Side-chain swaps in a minibinder against a DUF4375 domain-containing protein

A phenylalanine on one of the target's helices stood out at the binding site, where it joined methionines and leucines in a nonpolar surface edged by charged residues. The target was a DUF4375 domain-containing protein from Hyphomicrobiales, possibly a single domain of it, and the binder was a 63-residue miniprotein. All structures and binding outcomes here were predicted by computation, and none was measured.

Target sequence: MGRTRTGKARVAAMFAAALAVGIAMQPAGALALTLKEATTVVDLIEALEPQLGDFAYDDEIAEYWFEEDSYGEGWIAKAGFTAETWNRALGETMRGFMALMPDAEVEATFAGLKQGIEALPQLTEAQKAEALAAIDEEIASFLARRAEGEPFAPIVKPLEDRLRRLTLDEAE

Starting binder sequence: MPTRRALRLLEFIFSFSSSSRGARLFSRFRDVLDEREKNGLPLTDETFHRVFVEVLEEFREDQ

Folding the sequences together gives this model.
Amino acid sequence: MGRTRTGKARVAAMFAAALAVGIAMQPAGALALTLKEATTVVDLIEALEPQLGDFAYDDEIAEYWFEEDSYGEGWIAKAGFTAETWNRALGETMRGFMALMPDAEVEATFAGLKQGIEALPQLTEAQKAEALAAIDEEIASFLARRAEGEPFAPIVKPLEDRLRRLTLDEAE
Amino acid sequence: MPTRRALRLLEFIFSFSSSSRGARLFSRFRDVLDEREKNGLPLTDETFHRVFVEVLEEFREDQ
């Protein structure tokens, strides 16, 4: 309630915009994410993050957001989503966003993590090797999941800057 | 010390790369860092990476 003086007013304004777009939401049987659907997802994340916490993609987080919102104003459902279509649309939007991330940025992040671990004075070489191997497994999994997002990347591209602010930048 | 942006990128990557396992690993890592901050302990580059490895080992031991 008291997060910002305009928190509820901003949510209402974004809901009104989402309603104007959201009536054309994907039917359950459609295969393709649309720009309208992805835009509505991002509008909702922006509106709800102050109440529900920092956003990171996870099936549990998607379900949690839908459920918690349903006990309040119900913005996600009012935008035209069911729990299932919300989880799917959120997931496809985030997979597309991940496919847009530059390889160099991803590689630099992992290299920084590995270098920091390699520099640890208290670990044995065997402990370092084991940690690095675990990180390599996560990298491989990430790259495989990122490839799943390629069909959605062109659709999500107009939303890239908003998604970067929501996921990678600090809140200001 | 890694920037807040780098931390968020790692969190996003780990949550996305492995289904619930990666997300739980990073959630635990974040909890440990938050607890250290609440207790006034400095977050240096070394402690960031040491805590990360400790959490990795914790999850491996659950096998």

In the starting model, the binder's first helix laid Leu9, Phe12, Ile13 and Phe16 against a patch formed by the target's Met98, Met101, Phe110 and that phenylalanine, Phe142. Its third helix set His49, Phe52 and Val53 against the target's Leu113, Ile117 and their neighbors. Each variant carried one swap in the binder and was compared with the baseline, the best design up to that point.

The p.Ser18Lys variant underperformed the starting design in silico. Ser18, in the loop after the first helix, had only grazed the target's Glu138 and Arg145. Lysine formed no salt bridge and merely brushed the target's Ser141, while the binder's Ser17 lost its packing on Ser141 and Phe142. The longer, charged side chain may have unsettled the loop without finding a partner.

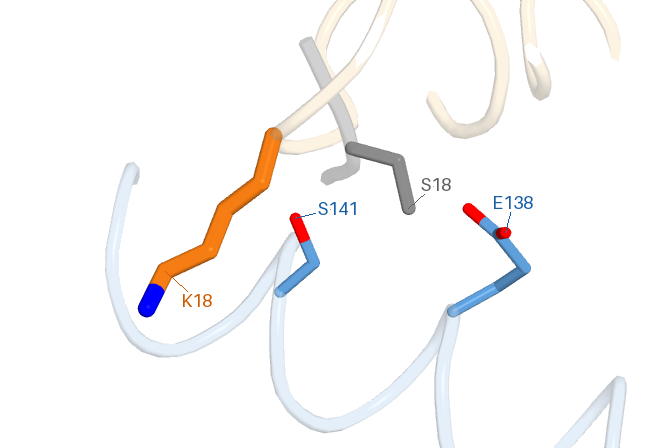
The p.Ser18Lys swap near the target's Glu138 and Ser141, with the old side chain in gray, the new one in orange and target residues in blue. The close-ups each come from a single predicted structure, whose polar contacts are dashed; the text counts only contacts that most of the models share.

Predicted affinity was also lower with p.Ser17Leu. This loop serine had donated a hydrogen bond to the target's Glu138 and packed on Ser141 and Phe142. Leucine touched the same residues but had no hydroxyl to offer the carboxylate. That loss was a plausible cost, which a new hydrogen bond from the binder's Ser18 to the target's Arg145 apparently did not offset.

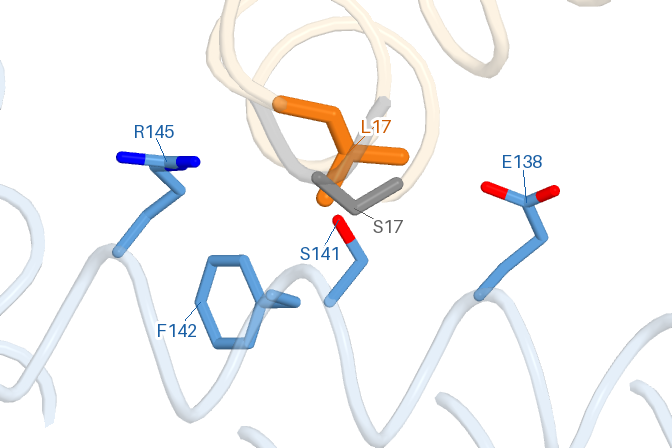
The p.Ser17Leu swap with the target's Glu138, Ser141, Phe142 and Arg145.

With p.Arg5Asn, predicted affinity was essentially unchanged. Arg5, early in the first helix, had formed a salt bridge with the target's Glu105 but also lay near the like-charged Arg164. Asparagine gave up both and barely reached the target's Leu168, so the lost attraction and relieved repulsion may have canceled.

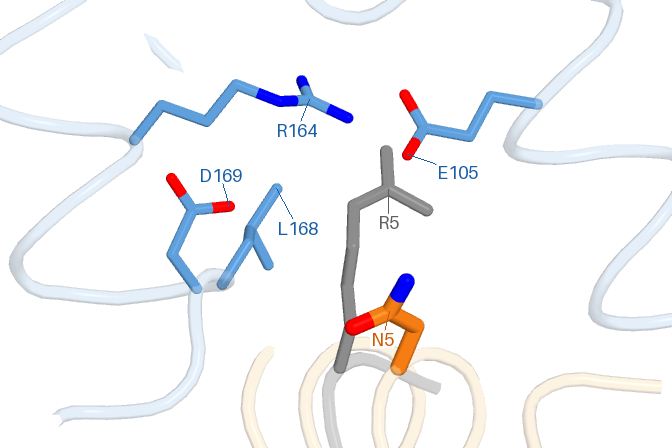
The p.Arg5Asn swap with the target's Glu105, Arg164, Leu168 and Asp169.

The p.Glu57Asp variant matched the baseline in silico. Glu57, on the third helix, had made only glancing contact with the target's Gln127. The shorter aspartate sat near the target's Glu130, an unfavorable pairing of charges that seemed to matter little at the edge of the site.

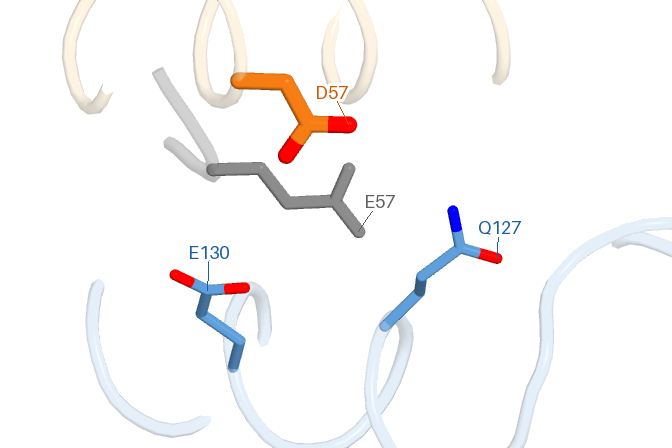
The p.Glu57Asp swap with the target's Gln127 and Glu130.

For p.Leu9Arg, predicted affinity stayed about level. Leu9 had packed from the first helix on the target's Met101, Glu105, Thr109 and Leu168. Arginine kept the Glu105 and Leu168 contacts and added a salt bridge to Glu105, but approached the target's positive Arg164. The charge pair may have compensated for the lost nonpolar packing.

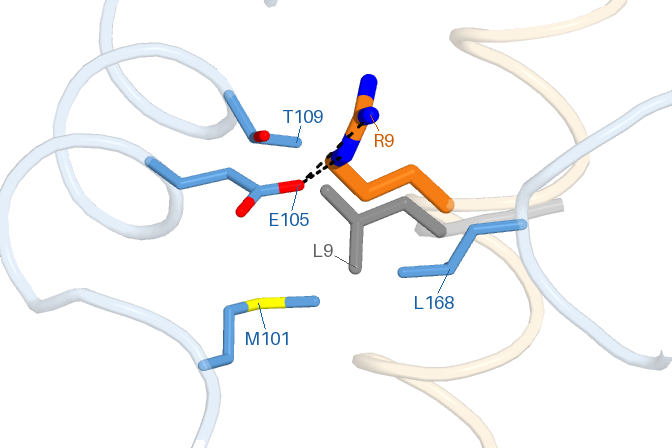
The p.Leu9Arg swap with the target's Met101, Glu105, Thr109 and Leu168.

The p.Ala23Lys swap made no appreciable difference in silico. Ala23, on the second helix, had no steady contact with the target, whereas lysine reached its Asp58 and formed a salt bridge. Peripheral ion pairs often yield little because water solvates both partners well, which could explain the result.

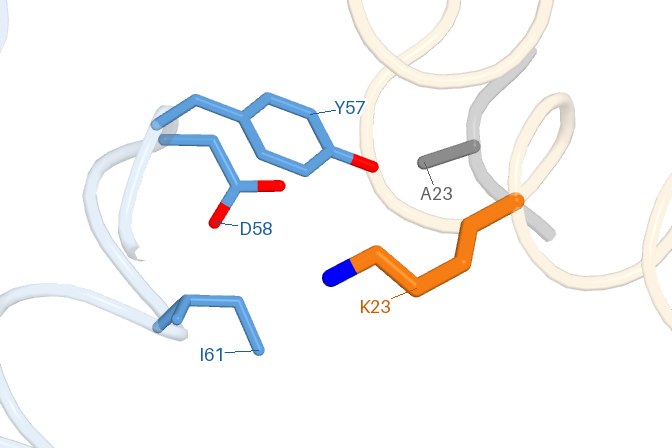
The p.Ala23Lys swap with the target's Tyr57, Asp58 and Ile61.

The p.Phe16Ser variant outperformed the baseline in silico by a wide margin. At the end of the first helix, Phe16 had lain against the target's Tyr57, Arg95, Met98, Phe142 and Arg145, and serine retained only Met98 and Phe142. The adjoining loop changed partners: Ser17 lost its contacts, including the hydrogen bond to the target's Glu138, while Ser18 hydrogen-bonded to the target's Ser141 and the binder's Arg21 paired with the target's Glu137. The ring had probably been too bulky for this partly polar spot, and its removal may have let the helix and loop settle. Ser16 was carried forward.

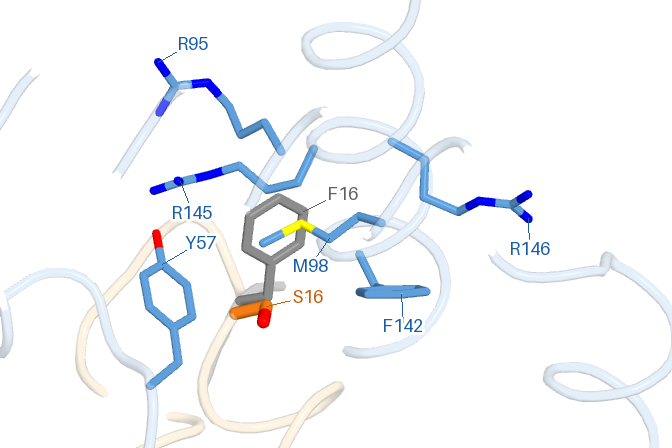
The p.Phe16Ser swap with the target's Tyr57, Arg95, Met98, Phe142 and Arg145.

On this new baseline, p.Ala23Val gave lower predicted affinity. Alanine now just touched the target's Asp58, and valine added only a faint contact with Ile61. The salt bridge from the binder's Arg21 to the target's Glu137 disappeared. Since the larger lysine had been tolerated on the earlier baseline, size alone was an unlikely cause, and valine's branched shape, which suits helices poorly, may have disturbed the region.

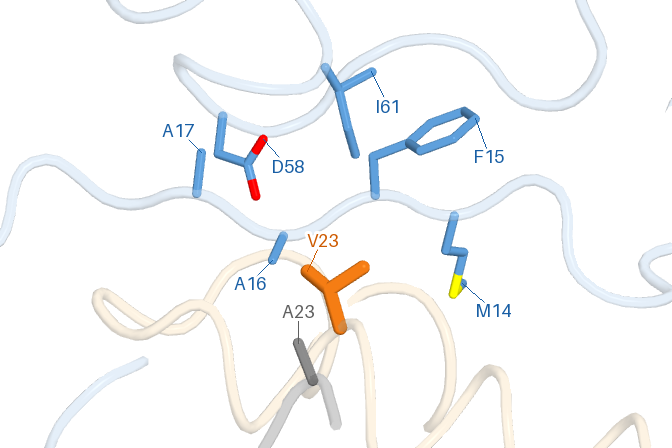
The p.Ala23Val swap with target residues including Asp58 and Ile61.

Predicted affinity was much lower for p.Arg50Val. Arg50, on the third helix, had scarcely touched the target's Leu120, and valine packed against it. However, the binder's Glu46 left the target's Pro121, and the distant Arg8 lost its hydrogen bond to the backbone of the target's Asp169. The local contacts did not explain so large a drop. Arginine may have supported the binder's own helix, perhaps by pairing with Glu46 one turn away.

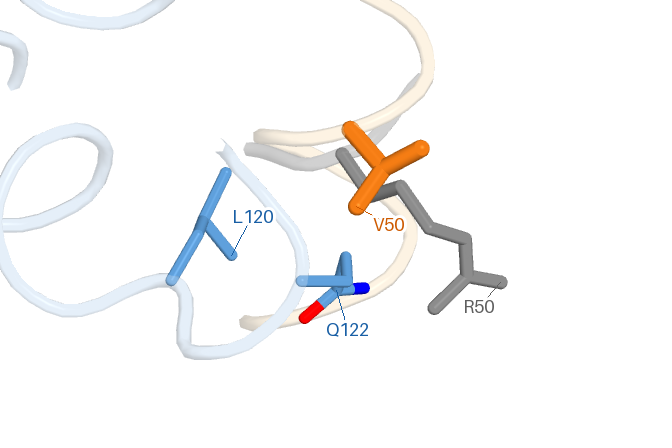
The p.Arg50Val swap with the target's Leu120 and Gln122.

With p.Phe14Tyr, predicted affinity was higher. Both rings packed from the first helix on the target's Glu138. Elsewhere, the binder's Leu9 gained the target's Val106 and Leu10 gained Leu113, while Phe12 and Ser16 moved off the target's Phe142 and Ser18 lost a backbone hydrogen bond to Ser141. The hydroxyl showed no hydrogen bond to the target, so the benefit may have come from a more polar ring beside a carboxylate, or from a reseated helix. Tyr14 joined Ser16 in the baseline.

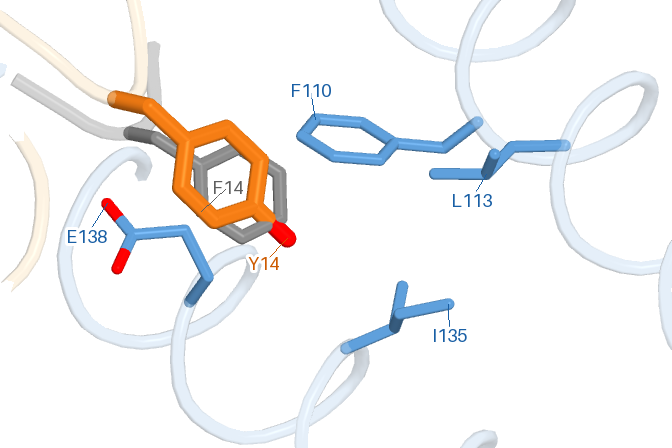
The p.Phe14Tyr swap with the target's Phe110, Leu113, Ile135 and Glu138.

The p.Arg4Asn variant performed on a par with the baseline in silico. Near the start of the first helix, Arg4 had rested against the target's Glu170, and asparagine hydrogen-bonded to it instead. A backbone hydrogen bond from the binder's Ile13 to the target's Arg145 was lost without evident cost. Either polar side chain seemed adequate beside this target loop.

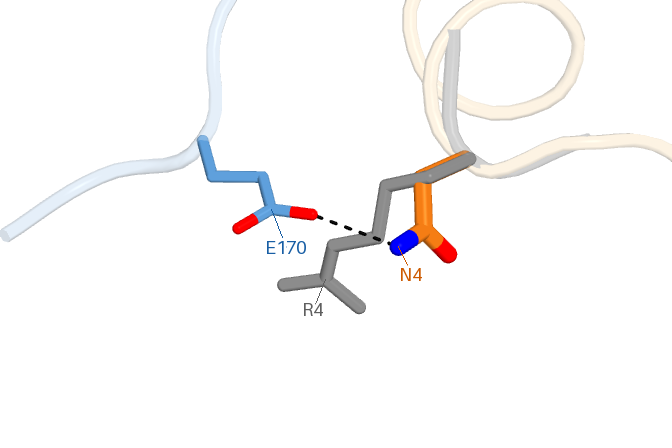
The p.Arg4Asn swap with the target's Glu170.

The p.Ile13Phe variant underperformed sharply in silico. Ile13 had packed from the first helix on the target's Phe110 and Phe142, with its backbone bonded to Arg145. Phenylalanine lost that bond, kept both aromatic partners and spread onto the target's Met101, Val106 and Thr109, while the binder's Leu9 lost Met101 and Val106. The ring appeared to overfill the space, winning contacts at its neighbor's expense.

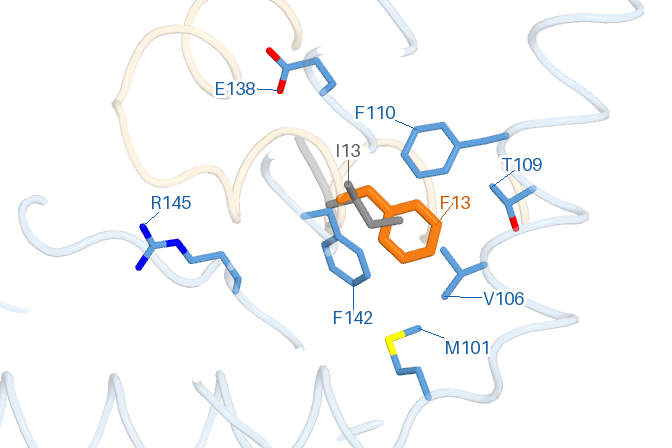
The p.Ile13Phe swap with the target's Met101, Val106, Thr109, Phe110 and Phe142.

After p.Arg8Lys, predicted affinity remained much the same. Arg8, on the first helix, had hydrogen-bonded to the backbone of the target's Thr167 and Asp169 and packed on Leu168. Lysine kept only the packing, and the binder's Arg5 lost a salt bridge it had by then formed with Asp169. These polar links therefore seemed dispensable, at least with a long, positive side chain still in place.

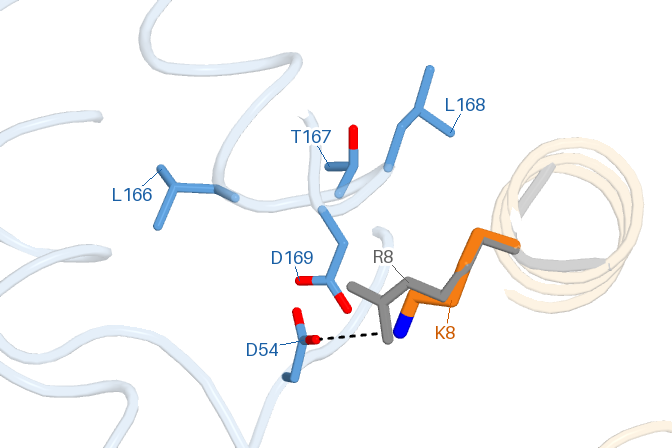
The p.Arg8Lys swap with the target's Thr167, Leu168 and Asp169.

The p.Arg5Gln swap left performance in silico about where it was. In this baseline, Arg5 paired with the target's Asp169 and still lay near Arg164. Glutamine replaced both interactions with a hydrogen bond to the target's Glu105. As with asparagine, removing the charge probably surrendered an attraction and a repulsion together.

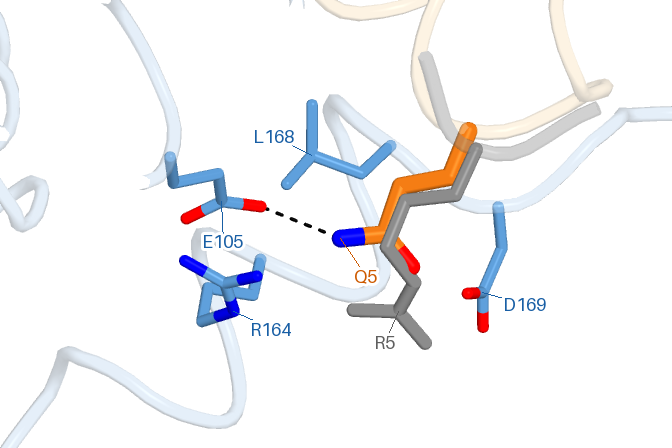
The p.Arg5Gln swap with the target's Glu105, Arg164, Leu168 and Asp169.

For p.Ile13Val, predicted affinity was far lower. Valine, one carbon smaller, still touched the target's Phe110 and Phe142, but the backbone bond to Arg145 was lost, as was the packing of the binder's Leu56 on the target's Ile135. That bond had also vanished in p.Arg4Asn and p.Arg5Gln without penalty, so it was unlikely to be the main cause. Taken with the phenylalanine result, the drop suggested a pocket closely matched to isoleucine's size and shape.

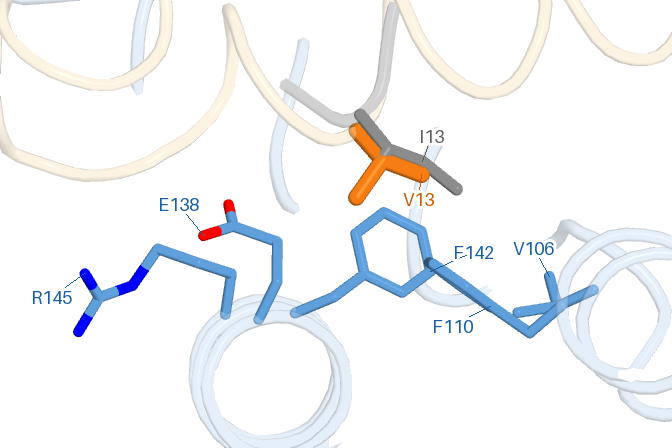
The p.Ile13Val swap with the target's Val106, Phe110, Phe142 and Arg145.

The p.Glu46Lys variant underperformed the baseline severely in silico. Glu46, on the third helix, had packed on the target's Pro121. With lysine, the binder could not be placed on the target with confidence, so no new contacts could be assigned. Reversing the charge may have set up repulsion with the binder's own Arg50, though the contacts could not establish this.

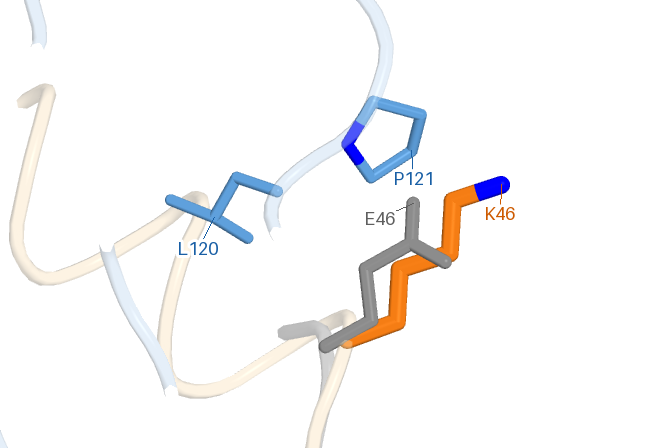
The p.Glu46Lys swap, with the variant laid onto the earlier design's pose, near the target's Leu120 and Pro121.

With p.His49Tyr, predicted affinity was neither clearly higher nor lower. Histidine and tyrosine both lay against the target's Leu113, Gly116, Ile117 and Leu120. Because glycine has no side chain, this face of the target helix probably left room for either flat ring.

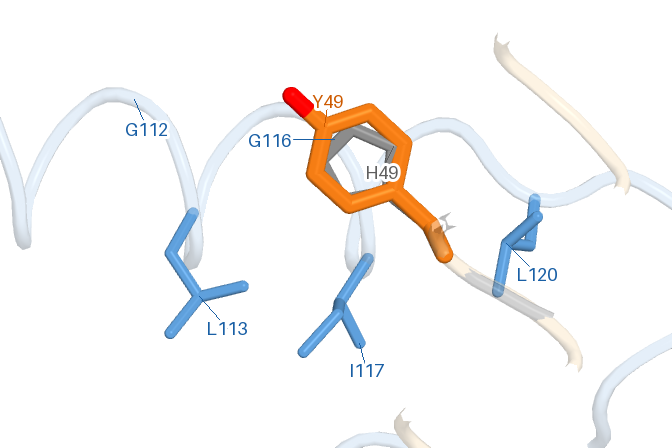
The p.His49Tyr swap with the target's Leu113, Gly116, Ile117 and Leu120.

The best design overall was p.Phe16Ser + p.Phe14Tyr. Its predicted affinity was far higher than that of the starting design, and its interface was modeled with confidence.

Final binder sequence: MPTRRALRLLEFIYSSSSSSRGARLFSRFRDVLDEREKNGLPLTDETFHRVFVEVLEEFREDQ

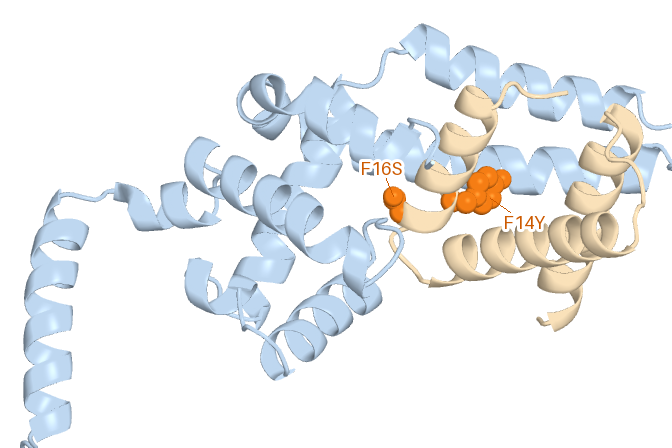
The final complex, with the target in pale blue, the binder in pale orange and the side chains that differ from the start as orange spheres.

The predictions favored a binder that covered the target's nonpolar surface with two helices. On the first, Leu9, Leu10, Phe12 and Ile13 carried the packing, with isoleucine between the target's Phe110 and Phe142 strongly preferred to either a larger or a smaller substitute. Position 14 did better with tyrosine beside the target's Glu138, and position 16 much better with a small, polar serine than with a bulky ring. On the third helix, a flat ring suited position 49, while the nonpolar Phe52, Val53 and Leu56, left unvaried, covered the target's Leu113, Ile117, Ala131 and Ile135.

Binder positions 4, 5, 8 and 57 accepted other polar side chains, and new salt bridges from positions 9 and 23 brought no predicted gain. The predictions argued for keeping Glu46 and Arg50 despite their sparse contacts, and for avoiding valine at position 23 and, at least in the starting design, leucine at loop position 17 or lysine at 18.